Mutating a minibinder against an Actinoplanes effector-binding protein

The target was an effector-binding domain-containing protein from Actinoplanes, or possibly one domain of it.

Target sequence: MEPTIVQCAEQPYVGRRESITMIEFARVADHLPTMFSGLAQRGVHVTGAPFFRYRMIDMAAEMVVEAGIPVAGPVQVEPPLFVDKLPAGRYATVTHVGHPDGLMAVTARLLDWAQRKGLAWDMTPTPTGERWSARLEILMTNPAEQPDMHKWETVLLFKLAD

Starting binder, a 94-residue minibinder: DDDDDEEDERLFRRMLRSGDPSVRRGIRRLLFELLEQNPRSALANLSRAERAEIFDSEDFGRSDADRRELWSFLSREQKKILARNLRRYERRNR

Folding the sequences together gives this model.
């Protein structure tokens, strides 16, 4: 699919943060069932698909990644959960339909597309990595309901500089 | 030195043989990102997306000969970063 630019409103979410290597994404993803059940028990209204939010991408150190569940407004949660917001503004977005193994190529295409368009990311370089305002992988497909990974949908949603 | 490199290489080759697809996928992602830091690698004539497609394949690095070749392709600094990531994973997931 061709990438597009969208305007997004500020989005509250309940998060769980991990410092992980690239090999450990299961540690973040495995939090989601417990997070959903906890929110359901508290009567919290979930407003969309869960996502991963990349706060720090650093090959020499660790990635800082959040599992997030969007909610309608302020909620109270207990550590290690927290409440935060996705910033309002312009995002570059593309949808991947297919096996998650394809996400590396889709991500590379989105980054190349933005470079060709002369777009700037809302990202701050660090000595060994990148700190992103909002770089999301949104998990549109529930694995329990669709076991065929080739039919899964993942939305990339990367915040552009203002 | 050479002893550290051999130990690191054995770890790399062993981890690529993991029965866990998420581990293998993570290693492929890490290799891709490290090699993108210096696109003058053997795949420099391809676009970034074309290189990513090679690393997305489950067939990537399946033979022991392929795994040894991949290791020899990495710079000293890239080997150190890769090995550190692998060791952190093992410490946390034993």
């Amino acid at each position: 699919m061709e990438p597009t630019i969208v305007q997004c409103a500020e989005q509250p979410y309940v998060g769980r943060r991990e410092s992980i290597t690239m090999i450990e994404f299961a540690r973040v993803a495995d939090h989601l069932p417990t997070m959903f059940s906890g929110l359901a028990q508290r009567g919290v209204h979930v407003t969309g698909a869960p996502f991963f939010r990349y706060r720090m991408i650093d090959m020499a150190a660790e990635m800082v990644v959040e599992a997030g569940i969007p909610v309608a407004g302020p909620v109270q949660v207990e550590p290690p959960l927290f409440v935060d917001k996705l910033p309002a503004g312009r995002y570059a977005t593309v949808t991947h339909v297919g096996h998650p193994d394809g996400l590396m190529a889709v991500t590379a295409r989105l980054l190349d597309w933005a470079q060709r368009k002369g777009l700037a990311w809302d990202m701050t370089p660090t000595p060994t990595g990148e700190r992103w305002s909002a770089r999301l992988e949104i998990l549109m497909t529930n694995p329990a309901e669709q076991p065929d990974m080739h039919k899964w949908e993942t939305v990339l949603l990367f915040k552009l500089a203002d | 030195d050479d002893d550290d490199d051999e130990e690191d290489e054995r770890l790399f080759r062993r981890m690529l043989r993991s029965g866990d697809p998420s581990v293998r996928r993570g290693i492929r992602r890490l290799l891709f990102e490290l090699l993108e830091q210096n696109p003058r690698s053997a795949l420099a004539n391809l676009s970034r997306a074309e290189r990513a497609e090679i690393f997305d394949s489950e067939d990537f690095g399946r033979s022991d000969a392929d795994r040894r070749e991949l290791w020899s392709f990495l710079s000293r600094e890239q080997k150190k970063i890769l090995a550190r990531n692998l060791r952190r994973y093992e410490r946390r997931n034993r």

Every structure and every effect on binding described here came from computer prediction, and none was measured.

With R25K, predicted affinity for the target stayed about where it was. R25, in the binder's second helix, lay against the target's D101 and formed a salt bridge with it, and lysine did the same. Keeping the positive charge was apparently enough. The starting design remained the current lead.

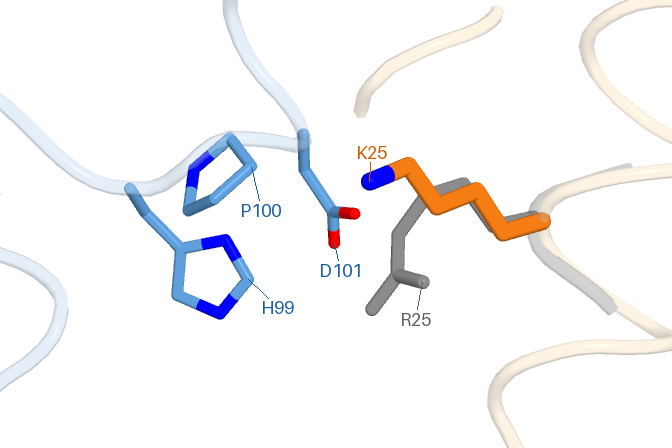
R25K near the target's H99, P100 and D101, with the old side chain in gray, the new one in orange and target residues in blue. In every panel, a dashed line is a polar contact in that particular model; the text goes by what most predictions agree on, which may be fewer bonds.

Once F32I was introduced, the design became a far weaker binder in the prediction. F32, further along helix 2, had rested on the target's M104, and the mutant could not be placed on the target with confidence. Isoleucine is also hydrophobic, but it is shorter and lacks the flat aromatic face that suits a methionine neighbor.

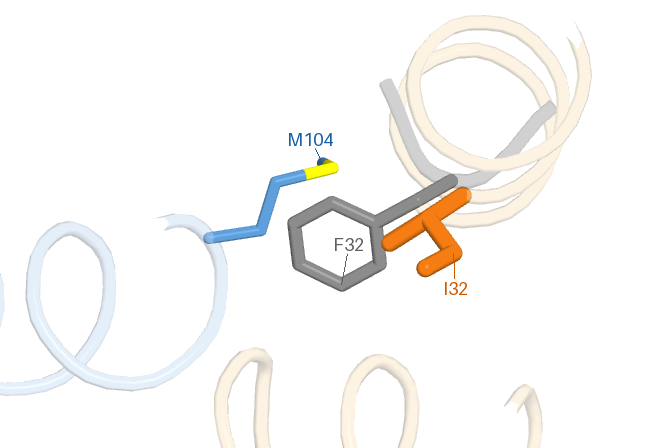
F32I beside the target's M104.

When it came to G26W, modelled binding got much worse. The binder's G26 only grazed the target's M22 and I23, and the mutant had no reliable bound arrangement. Glycine's light contact need not signal an empty pocket: helix 2 may pass too close to this target loop to fit a tryptophan.

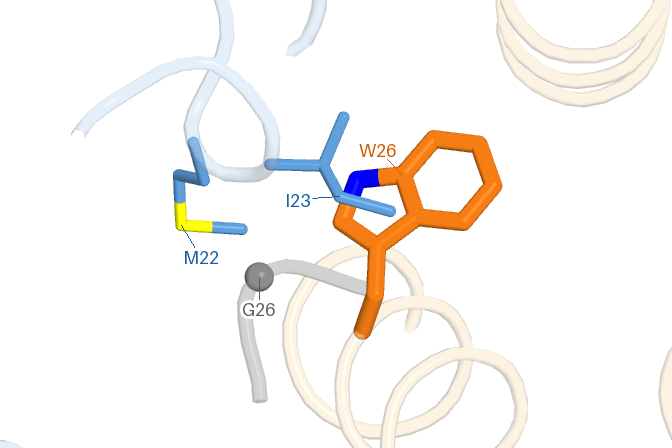
G26W next to the target's M22 and I23.

When the binder carried F32V, its predicted affinity fell steeply. As with isoleucine, the ring that covered the target's M104 was gone and the docking became uncertain. Both replacements are smaller and branch near the backbone, which helices tend to dislike, so lost reach and a less stable helix could each have contributed.

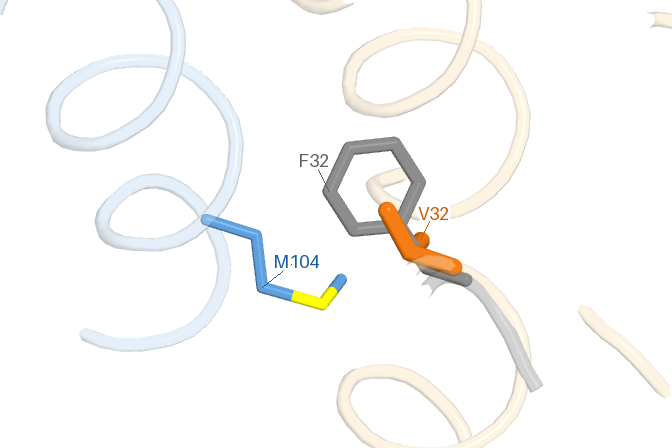
F32V with the target's M104.

The sequence containing R28F/R48F was predicted to bind far more loosely. R28 in helix 2 had formed a salt bridge with the target's D101, while R48 in helix 3 had leaned on the target's A108. No trustworthy complex emerged. Phenylalanine cannot replace a charge pair, which makes R28F a plausible cause, but the two mutations could not be judged separately.

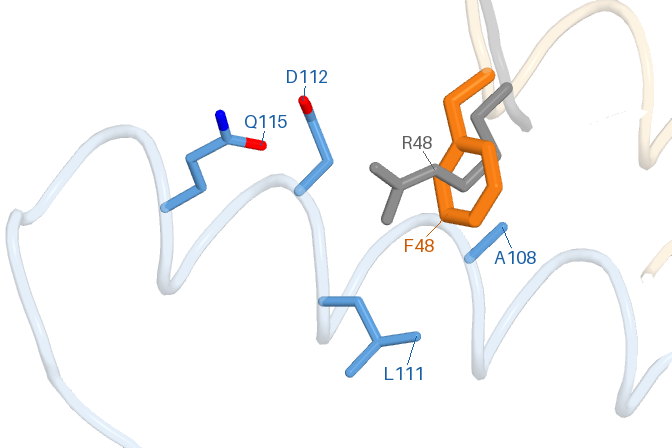
R48F near the target's A108, L111, D112 and Q115.

With N85Q, predicted affinity increased. N85, in helix 5, sat against the target's T21 and hydrogen-bonded to the backbone of its M59, and glutamine kept both interactions. The differences appeared elsewhere. The binder's R88 gained a hydrogen bond to the target's S19 backbone and a salt bridge with its E24, while the binder's V23, Y89 and R92 lost their respective links to the target's I23, E24 and E62. The longer amide may have let helix 5 settle a little differently. This mutant became the current lead.

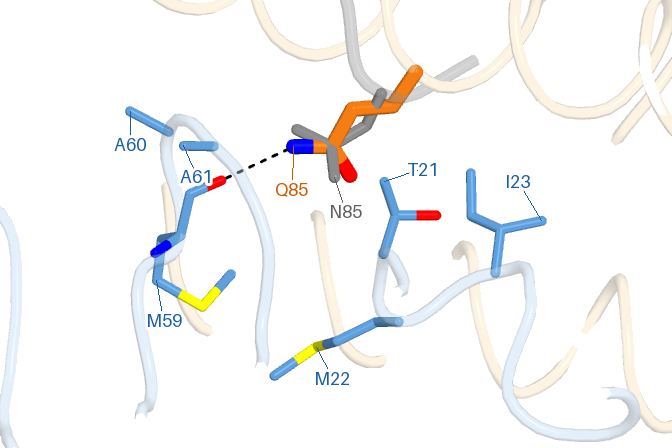
N85Q among the target's T21, M22, I23, M59, A60 and A61.

Adding A52M made the current lead a much weaker binder by prediction. A52, in helix 3, nestled against the target's M104 and A105, and with methionine there the binder found no convincing position. Alanine lets two helices approach closely, and a long side chain probably had nowhere to go.

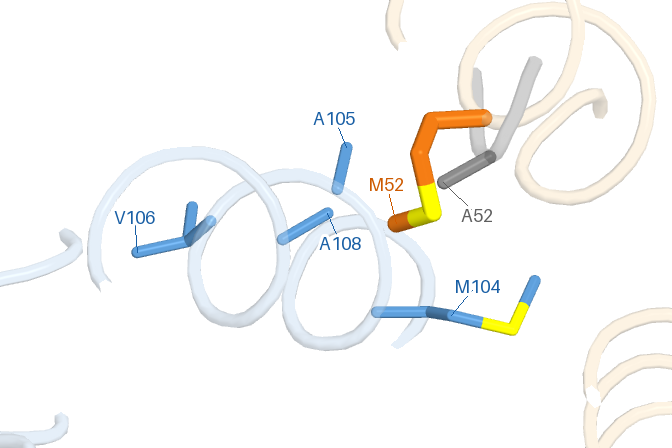
A52M, overlaid on the earlier design's pose, with the target's M104, A105, V106 and A108.

As for E33Y, modelled binding got better. The binder's E33 had held a negative charge against the target's greasy M22 and M59. Tyrosine contacted only M59, but a ring is likely a better partner for methionine than a carboxylate is. Meanwhile, the binder's Q85 took over from R84 in hydrogen-bonding to the target's A60 backbone, and its Y89 regained contact with the target's E24. The current lead now carried E33Y/N85Q.

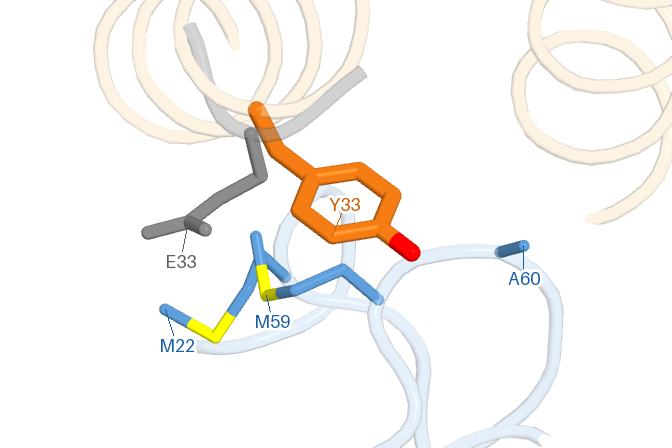
E33Y facing the target's M22, M59 and A60.

With L30Y on the binder, predicted affinity dropped sharply. L30 in helix 2 had only brushed the target's I23 and M59, whereas tyrosine pressed against M59 and hydrogen-bonded to its backbone. However, the binder's I27 lost contact with the target's I23, and Q85 and R88 lost their hydrogen bonds to the target's A60 and S19. The larger residue seems to have made its own contacts by displacing more useful ones.

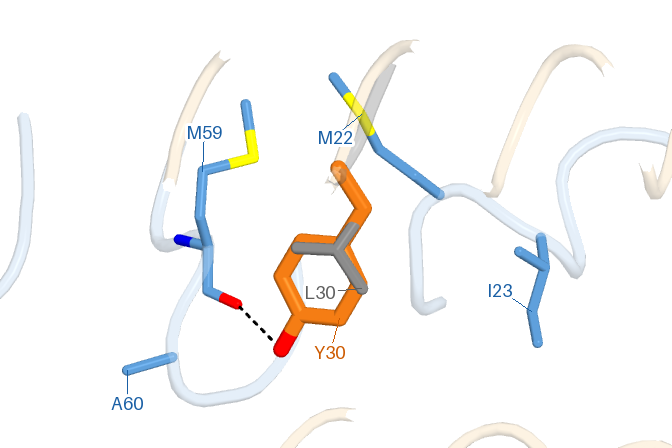
L30Y among the target's M22, I23, M59 and A60.

The sequence containing Y33H was predicted to bind about as tightly as the current lead. Histidine lay on the target's M59 just as tyrosine had, suggesting that a ring mattered more here than the tyrosine hydroxyl. Y33 was kept.

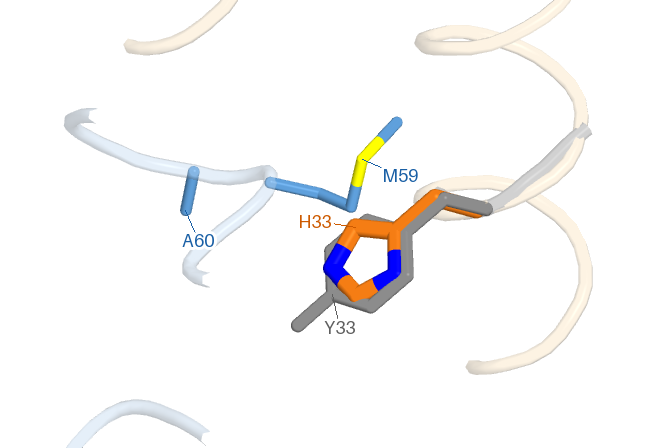
Y33H beside the target's M59 and A60.

With R29K, predicted affinity held roughly steady. The binder's R29 touched the target's M104, and lysine touched M22 as well. Neither formed a salt bridge, so both probably served through the hydrocarbon part of the side chain. The added contact brought no clear benefit, and the mutation was not kept.

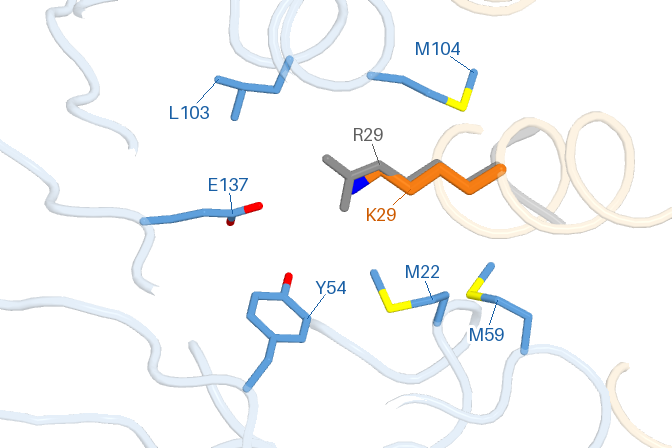
R29K with the target's M22, Y54, M59, L103, M104 and E137.

Once R88T was introduced, the modelled binder became weaker. From helix 5, R88 had reached the target's S19 backbone, lain along its T21, and formed salt bridges with its E24 and E62. Short, uncharged threonine retained only the T21 contact, and the binder's Q85 also lost its bond to the target's A60. New packing by the binder's V23 on the target's I23, and by L30 and Y33 on the target's M22, evidently did not make up for that polar network.

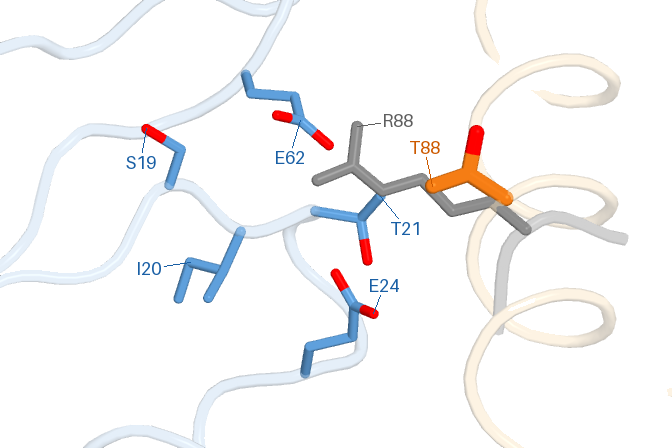
R88T near the target's S19, I20, T21, E24 and E62.

In the case of Y33W/R48K, predicted binding stayed where it was. Tryptophan covered the target's M59 and extended to its A60, while lysine kept only a faint touch on the target's A108. Both changes may have been neutral, or a gain and a loss may have cancelled. Neither was carried forward.

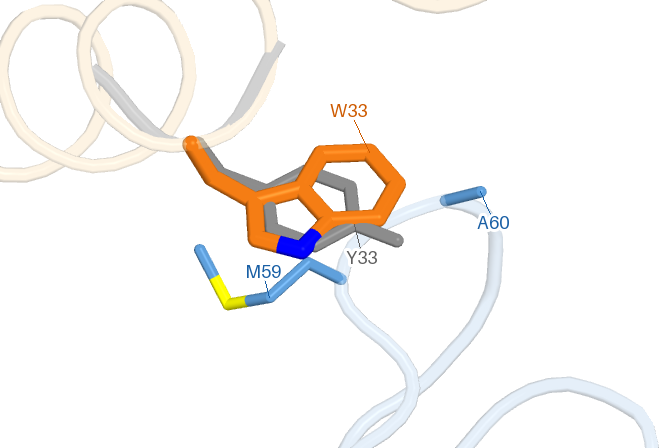
Y33W against the target's M59 and A60.

When the binder carried R28E/F32R, its computed affinity plunged. R28E put a negative charge where arginine had paired with the target's D101, and F32R put a positive one where a ring had covered the target's M104. No dependable complex was found. Either mismatch could have been responsible.

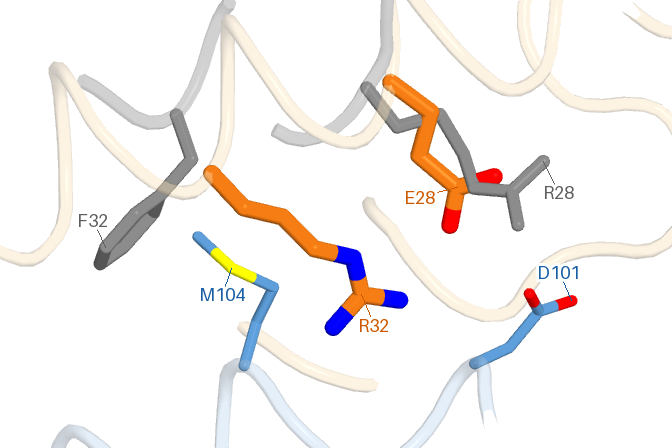
R28E/F32R with the target's D101 and M104.

The sequence containing R29M/A49V was predicted to bind more tightly. Methionine at 29 contacted the target's M22 as well as M104, and valine in helix 3 added the target's A108 to alanine's contact with R109. Lysine at 29 had reached the same methionines without a gain, so any benefit at that position may have come from removing the charge. Valine may instead have helped by filling space, and the credit could not be divided. Both mutations joined the current lead.

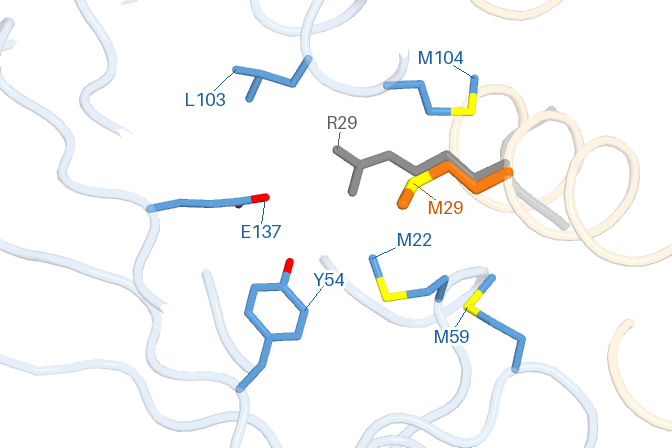
R29M among the target's M22, Y54, M59, L103, M104 and E137.

With L30V, predicted affinity hardly moved. Leucine had skimmed the target's I23 and M59, and valine skimmed those and M22, while the binder's Y33 picked up contact with the target's A60. Taken with the tyrosine mutant, this suggested that position 30 contributed little directly but had limited room. L30 stayed.

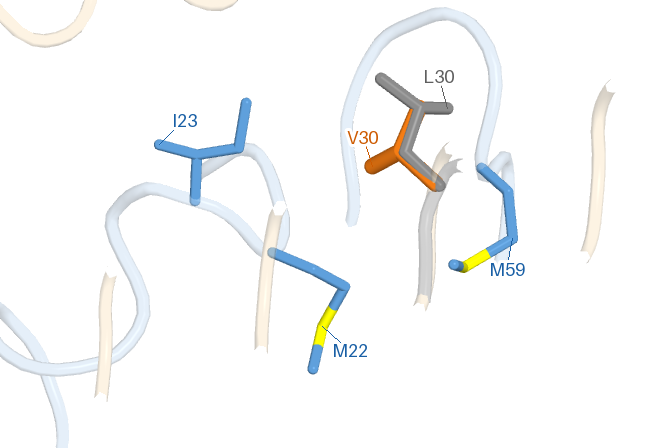
L30V near the target's M22, I23 and M59.

Introducing Q85P gave a weaker binder in the prediction. Proline touched the target's T21 and I23 but could not donate glutamine's hydrogen bonds to the M59 and A60 backbone, and it may have distorted helix 5. The rest of the interface shifted too. The binder's R25 and R28 lost their salt bridges with the target's D101, and R88 lost its bond to the target's S19. In exchange, the binder's R24 paired with the target's D101, its R25 with E137, and its P21 touched M149, but these did not compensate.

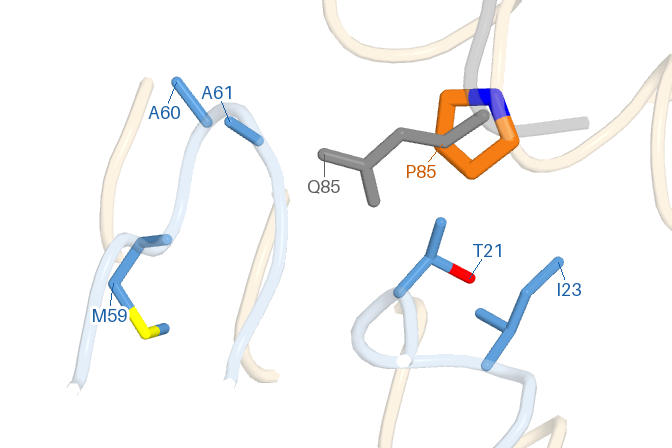
Q85P with the target's T21, I23, M59, A60 and A61.

As for Q85F, modelled binding got far worse. Phenylalanine made broad contact with the target's T21, M59, A60 and A61, but the backbone hydrogen bonds disappeared, and the binder's Y89 came away from the target's E24. Covering polar backbone groups with a ring that cannot bond to them was probably costly. Q85 stayed in place.

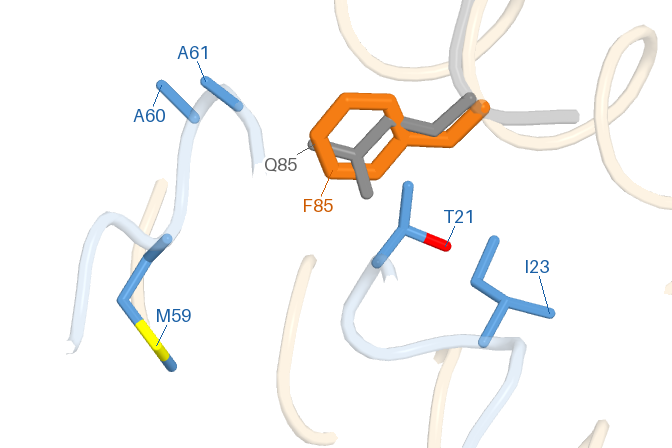
Q85F with the target's T21, I23, M59, A60 and A61.

The best design overall carried R29M/E33Y/A49V/N85Q. It was predicted to bind far better than the starting design, with a confidently modelled interface.

Final sequence: DDDDDEEDERLFRRMLRSGDPSVRRGIRMLLFYLLEQNPRSALANLSRVERAEIFDSEDFGRSDADRRELWSFLSREQKKILARQLRRYERRNR

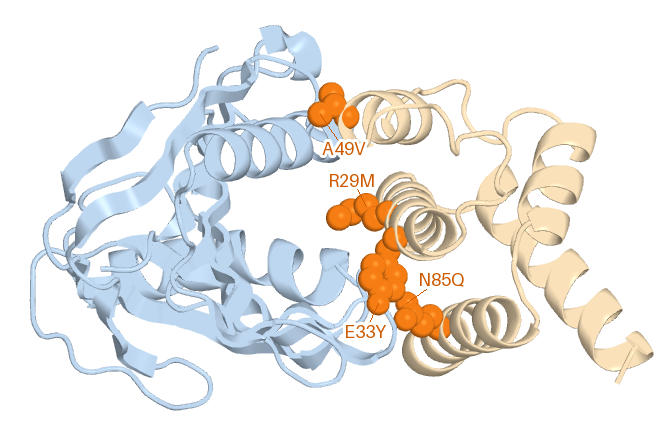
The whole final complex, with the target in pale blue, the binder in pale orange and the side chains that differ from the start as orange spheres.

The predictions favored a binder that covered the target's methionines with well-fitted side chains and met the neighboring polar groups with matching partners. On helix 2, that meant phenylalanine at 32 over the target's M104 and a ring at 33 over its M59, where tyrosine and histidine did about equally well. Methionine at 29 and valine at 49 were favored as a pair. Around the target's D101, the preferred designs kept arginine or lysine at 25 and arginine at 28, although 28 was never changed alone. On helix 5, they had glutamine at 85 to bond with the target's M59 and A60 backbone, and arginine at 88 to reach its S19, E24 and E62.

The predictions disfavored added bulk at binder positions 26, 30 and 52, smaller branched residues at 32, proline or phenylalanine at 85, and short, uncharged threonine at 88. Extra contacts did not pay off in these models when they came at the expense of the hydrogen bonds and salt bridges already in place.